Reshaping a minibinder for a TatD family hydrolase

The starting design is a three-helix, 67-residue minibinder that lies mostly against loops of its target, a TatD family hydrolase. All structures and binding outcomes here are computed predictions, not laboratory measurements.

Target sequence: MTPKKRDRSWPPADAVEPLAAPVTDNHTHLPVPADTGGPGSEAPLTAAELVGRAAAAGVTRVVTSACEVTTWADSLALARELPGVRVALAVHPNEAVLHTGVRETGPDGLEPRAQAHHTEPLDSVMARLEGTLKANADVVVAVGESGLDFFRTGEKGAATQREAFRAHIALAKDLDLPLQIHDRDAHAACVEVLQADGAPERTVFHCFSGGAELAAVCVEHGWYASIAGPLTYPANGPLREAVAVLPDELLLVETDAPYLPPKRWRGRPNASYLMGDTVRFLAEQRGLGEERLCLRLQATTDAVYGTW

Starting design: MSDSEELFEFLLQQLKSLFDKSYEENGGDDDYLEILLYQFLSSLRSSGNLNFRELQEFYNLVYDRFF

Structure prediction before any mutation:
């Protein structure tokens, strides 16, 4: 079969119908000076442009996740500049491994290439995280994303990831903040750590990828599942079955932009203004009118992260 | 073949191995392969293997090769 070129440009803003009521993108990665661009983008849009498009589409608030120490300050500055933006801060599990000096070829087949900031030891970076969260309580709404990534990390790094995850759980509980969970190929291990340490009251599986079994565990414990564009993928019946298990009050929606666009926009860069497809898909699955679902999702976001 | 072409061919082989494994486990549907692609791109970025320009170039090559 002959390869074909695909349109990888930003979807036109005027191709997007606004949602019937405001919602929040509960997890995205807005561009900052330290971290611009992304897969599939023809030319980068600024954070202000992306937030403006999101607001026009009915996604009036976004939580941007700053996963490594080098992006924390820029992300905080962005939230102070753009009123609809709030921040989650953490040391991502893959970053945590690099801060401890572990260098292993993981299940993804990749050897890591650590950056200059990884010379700072993990415990030093975790202390800085705590100080940063306390100093920026006005714009920080979560500790996150933290957790386990067994797609990237092999046996040597797994112990470090558990150590960092336990530290983030403790930090979220100490500061009375929600915790956004990164769970890649690690469902059972994430549940094990959360149960052993006692999860924060507001625990969110970001970009939920589990089946009905993990969904049932979330229901039992009152943990939230944040649903991204893969809900709309025709083959992803297992995710839809998992979502059917979850009550409305445990559901959130997100983009995880620039990754994972909804089915209509596959091959293109994702952004918050495209989230309406996921919301409408979820509304149809639940047999709800769009406006009613938007109001329920926003109420759940308010219960987890507060208002802004 | 240049050094960057050798790197991209190596990365394509690693991705192909992951796609083949996913095919065995999930039936080879493009939906699951696309999710796996985004996971691999995230790993390329978080491991420091590609900068943003190279990541965009690799992403384009993957689509031409596999989709």
């Amino acid at each position: 079969m002959t390869p074909k070129k695909r349109d990888r440009s930003w979807p036109p803003a005027d191709a997007v119908e606004p949602l019937a009521a405001p919602v929040t993108d509960n997890h995205t990665h807005l561009p900052v000076p330290a971290d611009t661009g992304g897969p599939g983008s023809e030319a980068p849009l600024t954070a202000a442009e992306l937030v403006g498009r999101a607001a026009a589409a009915g996604v009036t608030r976004v939580v941007t996740s700053a996963c490594e120490v080098t992006t924390w300050a820029d992300s905080l500055a962005l939230a102070r500049e753009l009123p609809g933006v709030r921040v989650a801060l953490a040391v991502h599990p893959n970053e945590a491994v690099l801060h401890t000096g572990v260098r292993e070829t993981g299940p993804d087949g990749l050897e890591p290439r650590a950056q200059a900031h990884h010379t700072e030891p993990l415990d030093s970076v975790m202390a800085r995280l705590e100080g940063t969260l306390k100093a920026n309580a006005d714009v920080v709404v979560a500790v996150g994303e933290s957790g386990l990534d067994f797609f990237r990390t092999g046996e040597k790094g797994a112990a470090t990831q558990r150590e960092a995850f336990r530290a983030h759980i403790a930090l979220a509980k100490d500061l009375d903040l929600p915790l956004q969970i990164h769970d890649r190929d690690a469902h059972a291990a994430c549940v094990e750590v959360l149960q052993a340490d006692g999860a924060p009251e507001r625990t969110v599986f970001h970009c939920f990828s589990g089946g009905a079994e993990l969904a049932a565990v979330c229901v039992e414990h009152g943990w939230y599942a944040s649903i991204a564009g893969p809900l709309t993928y025709p083959a992803n019946g297992p995710l839809r079955e998992a979502v059917a298990v979850l009550p409305d009050e445990l559901l959130l929606v997100e983009t995880d932009a620039p990754y994972l666009p909804p089915k209509r926009w596959r091959g293109r860069p994702n952004a918050s203004y495209l989230m309406g497809d996921t919301v409408r898909f979820l509304a149809e699955q639940r047999g709800l009118g769009e406006e009613r679902l938007c109001l329920r999702l926003q109420a759940t976001t308010d219960a987890v992260y507060g208002t802004w | 073949m240049s050094d960057s072409e050798e790197l991209f061919e190596f990365l394509l082989q690693q991705l192909k191995s992951l796609f083949d494994k996913s095919y065995e486990e999930n039936g080879g549907d493009d939906d699951y392969l696309e999710i796996l692609l985004y996971q691999f791109l995230s790993s390329l970025r978080s491991s420091g293997n590609l900068n943003f320009r190279e990541l965009q170039e690799f992403y384009n090559l993957v689509y031409d090769r596999f989709f």

Helix 2 supplies most of the interface, running from target Tyr233 and Ala235, past target Tyr259 and Phe151, to target Leu110. Helix 3 reaches target Arg6, Arg8 and the stretch around target Asp35. Each trial mutates the parent sequence, meaning the best design so far. Residues belong to the binder unless introduced as the target's.

Trial 1. Q: What does Tyr32Leu + Glu34Asp + Phe40Trp + Ser47Ile do? The original residues contact, in order, target Ala235, Arg266, Leu110, and both Arg113 and Arg152. A: It is predicted to destabilize the complex, and the starting design stays. Trp40 adds target Phe151 and Ile47 adds target Leu110 and Pro112, but hydrogen bonds to the backbones of target Ala235 and Arg113 disappear, perhaps outweighing the extra packing.

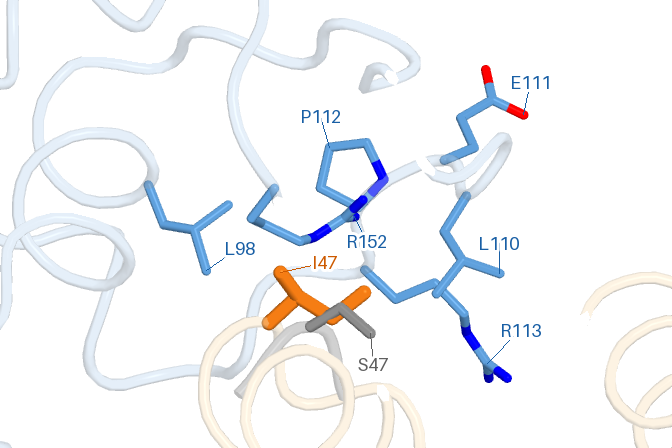
Ser47Ile near target Leu110, Pro112 and Arg152, with the old side chain gray, the new one orange and target residues blue. Here and below, any dashes link polar atoms that lie close in one sampled model; only those that persist from model to model count as bonds in the text.

Trial 2. Q: How does Asp31Lys + Leu36Phe + Gln39Leu + Tyr59Leu fare? Asp31 forms a salt bridge with target Arg266, Leu36 and Gln39 touch target Phe151, and Tyr59 hydrogen-bonds to target Gly267. A: The predicted loss is large, and the binder cannot be placed reliably. Lys31 may repel target Arg266, though any of the four could contribute.

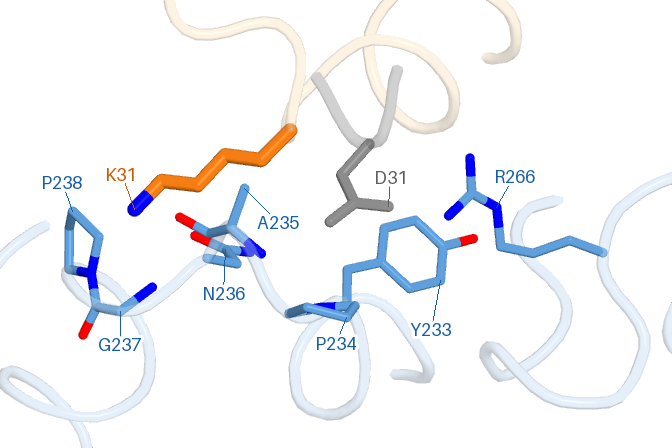
Asp31Lys, laid onto the parent's pose, near target Tyr233, Ala235 and Arg266.

Trial 3. Q: What follows from Asp29Ile + Glu34Asn + Leu55Arg? Asp29 touches target Ala235, Glu34 pairs with target Arg266, and Leu55 has no lasting contact. A: A predicted loss follows. Ile29 and Asn34 keep their neighbors, but neutral asparagine cannot form the salt bridge. Arg55 only grazes target Asp35, which Phe52 no longer contacts, so it probably offers little compensation.

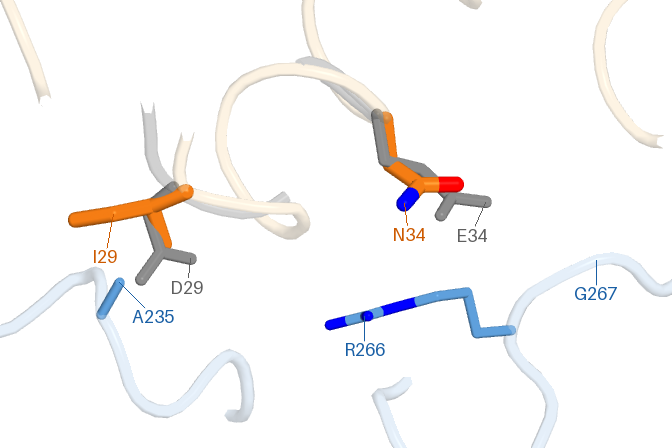
Glu34Asn + Asp29Ile beside target Ala235 and Arg266.

Trial 4. Q: What about Ser42Gly + Ser47Val + Phe52Trp + Phe67Asp? Ser42 brushes target Arg184 and Tyr259, Ser47 meets target Arg113 and Arg152, Phe52 lies along target Asp35 to Gly37, and the Phe67 backbone bonds to target Arg6. A: The set is predicted to destabilize the complex. Trp52 extends to target Pro258 and Tyr259, but hydrogen bonds from position 67 to target Arg6 and from Asn49 to target Glu111 vanish, possibly costing more.

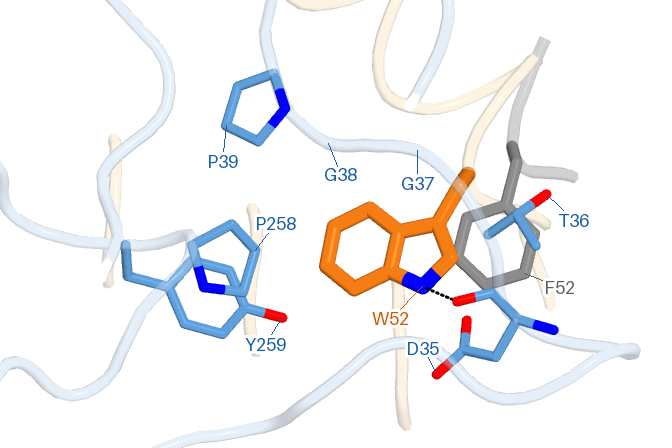
Phe52Trp among target Asp35, Gly37, Pro258 and Tyr259.

Trial 5. Q: What does Tyr38Val + Arg45Phe + Gly48Gln change? Tyr38 rests against target Tyr259, Leu260 and Pro261, Arg45 pairs with target Asp35, and Gly48 skims target Arg113 and Gln115. A: It is predicted to destabilize the complex severely, leaving no dependable arrangement. Shrinking a well-packed ring and removing a salt bridge are both plausible causes.

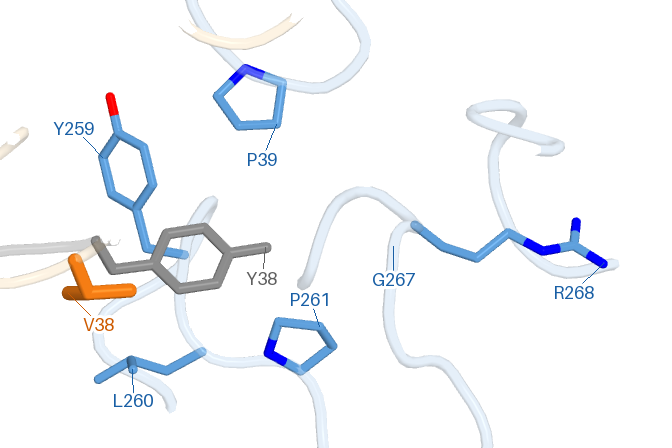
Tyr38Val beside target Tyr259, Leu260 and Pro261.

Trial 6. Q: How does Phe10Leu + Gln39Arg + Asn60Tyr fare? Phe10 grazes target Gly109, Gln39 touches target Phe151 and Arg184, and Asn60 hydrogen-bonds to target Arg8. A: It is predicted to stabilize the complex and becomes the parent sequence. Arg39 keeps both neighbors and adds a salt bridge to target Asp185, which may outweigh repulsion from target Arg184. Tyr60 lies against target Arg8 and Ser41, while Leu10 makes no lasting contact.

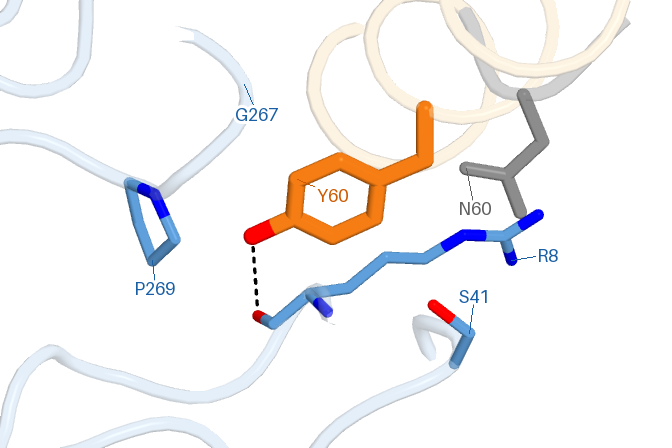
Asn60Tyr near target Arg8 and Ser41.

Trial 7. Q: What comes of Ser46Thr + Arg53Glu + Tyr60Asn + Tyr63Leu? Ser46 bonds to target Asn94, Arg53 brushes target Thr36, Tyr60 touches target Arg8 and Ser41, and Tyr63 meets target Arg266 and Gly267. A: The result is a predicted loss. Thr46 adds target His92 and Leu63 shifts to target Arg6 and Arg8, but Asn60 nearly disengages. Leu36 and Phe40 also lose their hydrophobic partners, which may contribute.

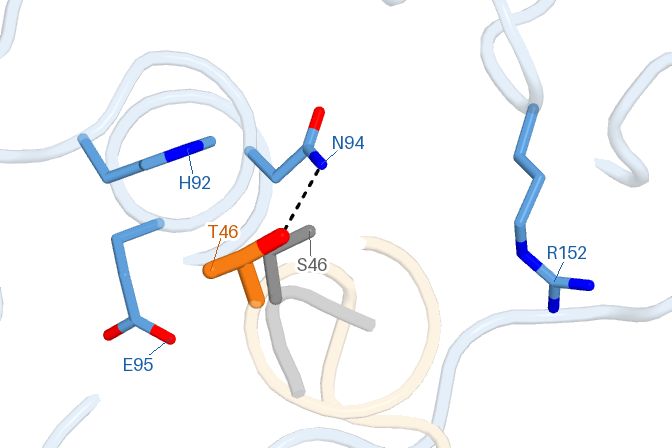
Ser46Thr beside target His92 and Asn94.

Trial 8. Q: What does Ile35His + Phe40Ile + Gln56Tyr + Tyr63Gln do? Ile35 touches target Tyr233, Phe40 meets target Leu110, Gln56 has no regular partner, and Tyr63 lies against target Arg266 and Gly267. A: It brings a large predicted loss, with the binder's position uncertain. Altering three packing residues together, two of them to more polar side chains, may remove too much hydrophobic support.

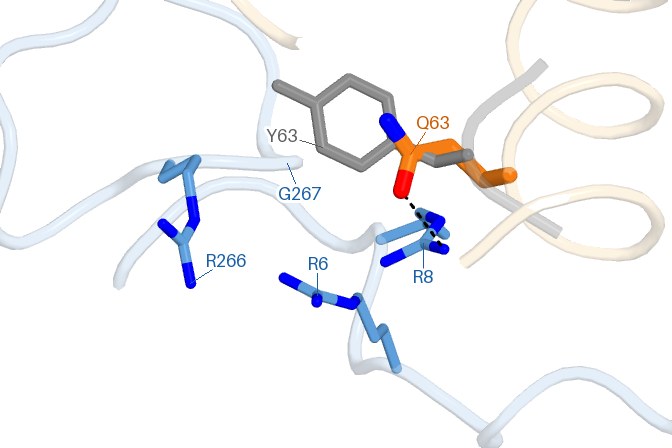
Tyr63Gln among target Arg6, Arg8, Arg266 and Gly267.

Trial 9. Q: What about Gln14Arg + Ile35Thr + Tyr38Phe? Gln14 bonds to the backbone of target Asp108, Ile35 touches target Tyr233, and Tyr38 now hydrogen-bonds to target Arg184 and Asp256. A: The trio is predicted to destabilize the complex greatly, and no trustworthy placement emerges. Phenylalanine lacks the hydroxyl for those bonds and threonine offers less nonpolar surface, so either could matter.

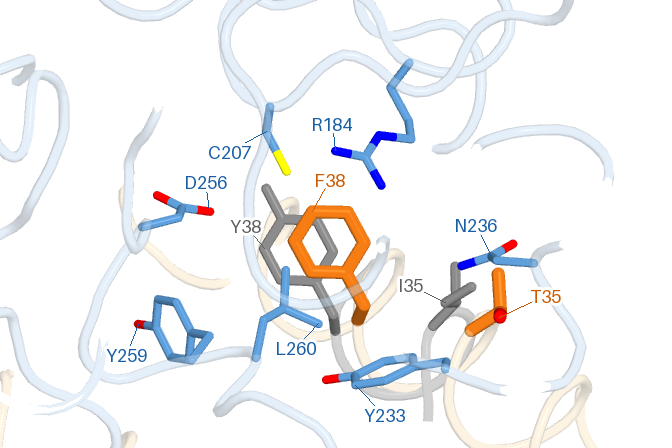
Tyr38Phe + Ile35Thr near target Arg184, Tyr233 and Asp256.

Trial 10. Q: What follows from Glu34Phe + Ser46Thr + Gln56Arg? Glu34 now touches target Tyr233 and Arg266 without a salt bridge, Ser46 bonds to target Asn94, and Gln56 remains unengaged. A: A predicted gain makes this the parent sequence. Phe34 lies against target Arg266, Thr46 keeps its bond and adds target His92, and Arg56 skims target Pro39, Gly40 and Glu42. Aromatic packing against arginine and threonine's extra methyl may help, although Thr46 also appears in the loss in trial 7. Tyr38 gives up its hydrogen bonds, suggesting they are dispensable.

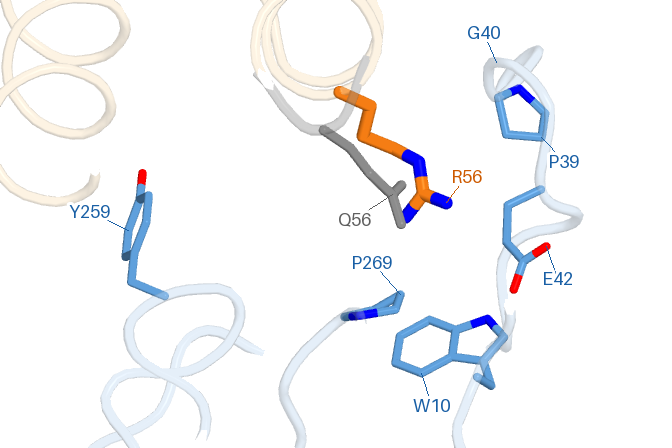
Gln56Arg near target Pro39, Gly40 and Glu42.

Trial 11. Q: How does Ile35Tyr + Tyr38Val + Arg39Tyr fare? Ile35 meets target Tyr233, Tyr38 covers target Tyr259 to Pro261, and Arg39 pairs with target Asp185. A: The predicted loss is large. Tyr35 adds target Pro230, but Val38 misses target Pro261, Tyr39 forfeits the salt bridge, and Asp31 leaves target Tyr233 and Ala235. Helix 2 seems to loosen at several points.

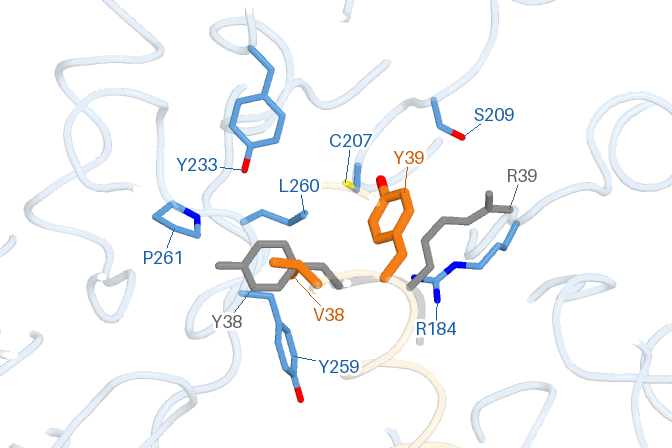
Arg39Tyr + Tyr38Val near target Arg184, Tyr259 and Pro261.

Trial 12. Q: What does Arg39Gln + Glu57Asp + Tyr63Ile change? Arg39 contacts target Phe151, Arg184 and Asp185, Glu57 has no steady partner, and Tyr63 touches target Arg6 and Gly267. A: It is predicted to destabilize the complex sharply. Gln39 retains only target Arg184, and Ile63 only target Arg6. The missing salt bridge is again a likely factor, though it is not tested alone.

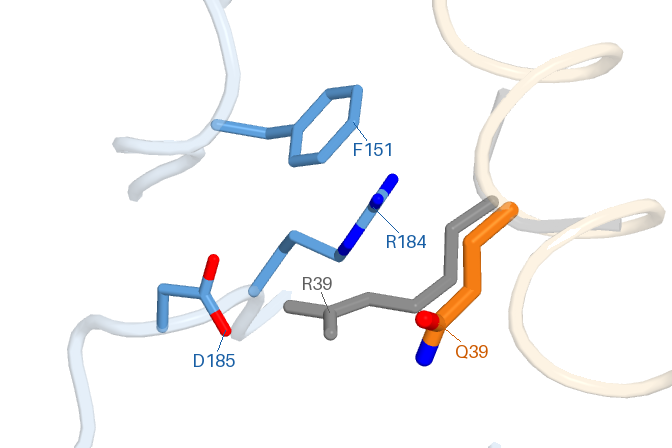
Arg39Gln beside target Phe151, Arg184 and Asp185.

Trial 13. Q: What comes of Asp29Gly + Arg45Lys + Arg53Gln + Glu57Asn? Asp29 grazes target Ala235, Arg45 now pairs with target Glu68, and the other two lack lasting contacts. A: A large predicted loss results, with no reliable binding position. The contacts explain little, though lysine's shorter reach or glycine's flexibility might matter.

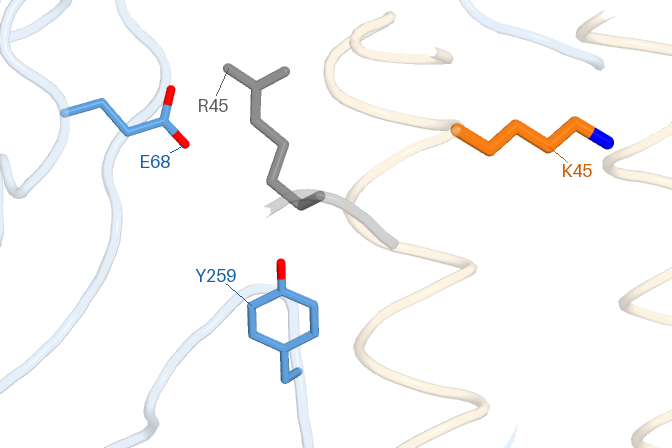
Arg45Lys, laid onto the parent's pose, near target Glu68 and Tyr259.

Trial 14. Q: What about Ser22Asp + Tyr38His + Arg53Lys + Tyr63Leu? Tyr38 covers target Tyr259 to Pro261 and Tyr63 meets target Arg6 and Gly267, while Ser22 and Arg53 are unengaged. A: This is a predicted loss. His38 bonds to the backbone of target Leu260 but misses target Pro261, and Leu63 moves to target Arg8. Reduced packing against target Phe151 may also count.

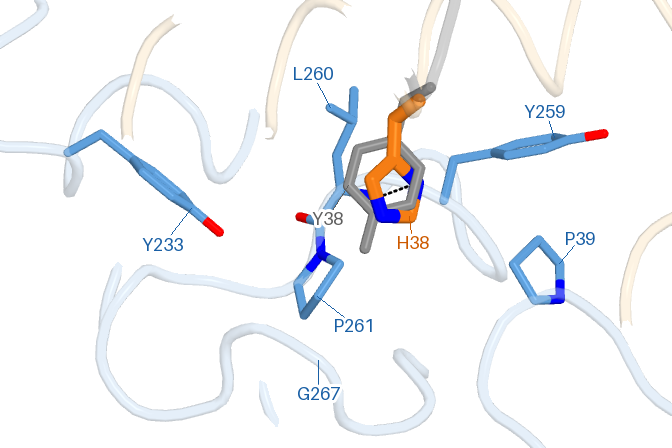
Tyr38His beside target Tyr259, Leu260 and Pro261.

Trial 15. Q: What does Gln14Arg + Leu36Met + Arg56Ala + Glu57Gln do? Gln14 contacts target Asp108 and Gly109, Leu36 meets target Phe151, Arg56 skims the loop around target Gly40, and Glu57 is unengaged. A: It is predicted to destabilize the complex. Arg14 and Met36 keep target Asp108 and Phe151, respectively, and Ala56 makes only glancing contact. The cost may be indirect, since Ser42 and Ser43 lose hydrogen bonds to target Arg184 and Asp108.

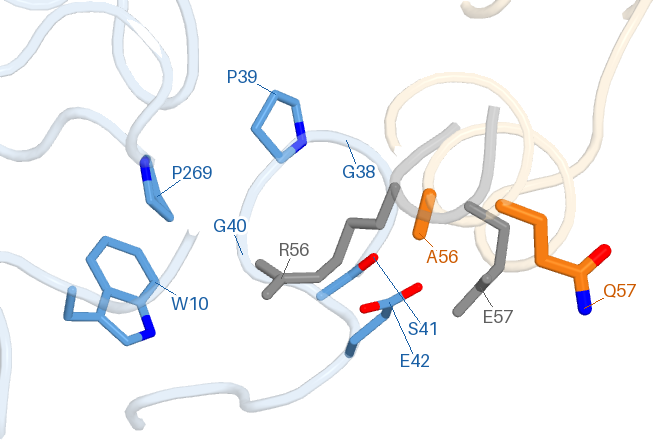
Arg56Ala + Glu57Gln near target Gly38, Pro39, Ser41 and Glu42.

Trial 16. Q: How does Leu7Arg + Gln14Lys + Tyr59Lys + Tyr63Leu fare? Leu7 touches target Arg113, Gln14 and Tyr59 bond to the backbones of target Asp108 and Gly267, and Tyr63 meets target Arg6 and Gly267. A: It is predicted to stabilize the complex and becomes the parent sequence. Lys14 bonds to target Gly109, the Leu63 backbone to target Arg8, and Arg56 to the backbones of target Asp35 and Gly37. These bonds may offset Lys59's near detachment and Arg7's like charge beside target Arg113. Leu63 also appears in two losses, so it cannot take the credit alone.

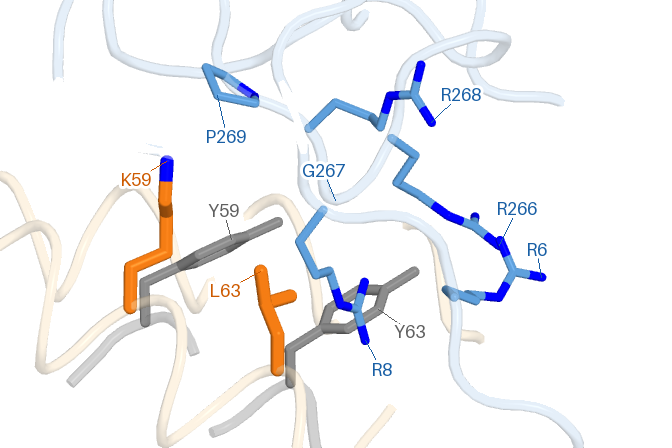
Tyr63Leu + Tyr59Lys near target Arg8, Gly267 and Pro269.

Trial 17. Q: What follows from Asp3Glu + Ser42His + Asn49Val? Asp3 is unengaged, Ser42 bonds to target Arg184 and touches target Tyr259, and Asn49 bonds to the backbone of target Glu111. A: A predicted loss leaves the parent sequence unchanged. His42 reaches target His92, and Val49 contacts target Leu110 and Arg113. Both original hydrogen bonds disappear, as does that of Lys14, suggesting the new contacts are a poor exchange.

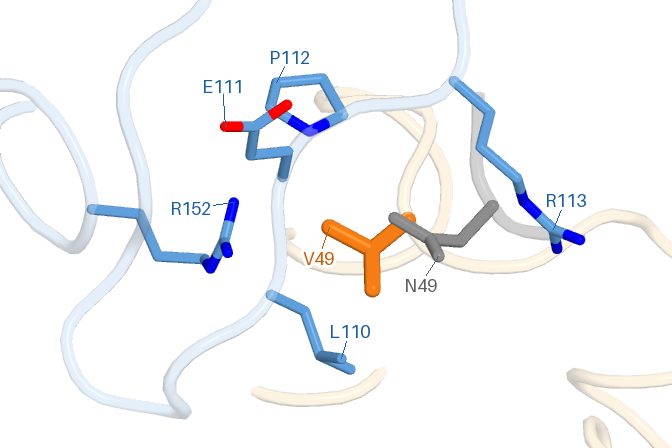
Asn49Val beside target Leu110, Glu111 and Arg113.

The best design comes from trial 16 and carries the mutations of trials 6, 10 and 16. It shows a large predicted gain over the start, with a confidently modelled interface.

Final design: MSDSEERFELLLQKLKSLFDKSYEENGGDDDYLFILLYRFLSSLRTSGNLNFRELREFKYLVLDRFF

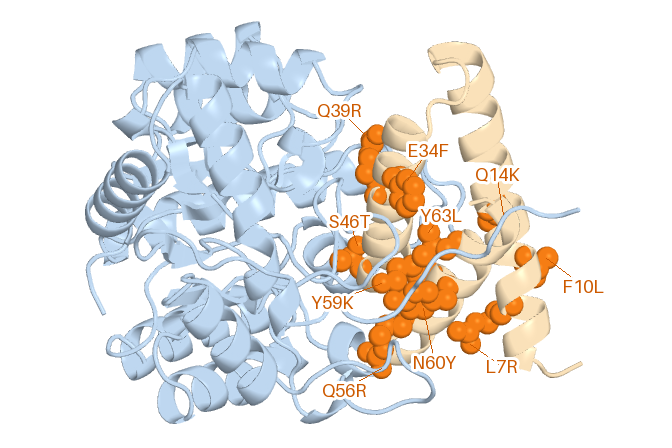
The final complex, with the target pale blue, the binder pale orange and side chains that differ from the start as orange spheres.

The predictions favor an interface carried by helix 2, although mutations always come in groups, so individual preferences are inferences. Hydrophobic side chains suit Ile35 against target Tyr233, Leu36 against target Phe151, and Phe40 and Leu44 against target Leu110. Tyrosine at 38 covers target Tyr259 to Pro261. Complementary charges place Asp31 by target Arg266, Arg39 by target Asp185 and Arg45 by target Glu68. Small hydroxyl-bearing residues at 42, 43 and 46 bond to target Arg184, Asp108 and Asn94. On helix 3, Arg56 reaches the target backbone, while Tyr60, Leu63 and Asp64 gather around target Arg8.

The predictions disfavor every tested set that replaces Ile35, Tyr38, Arg39 or Arg45, even conservatively. They also disfavor adding bulk at the expense of existing hydrogen bonds.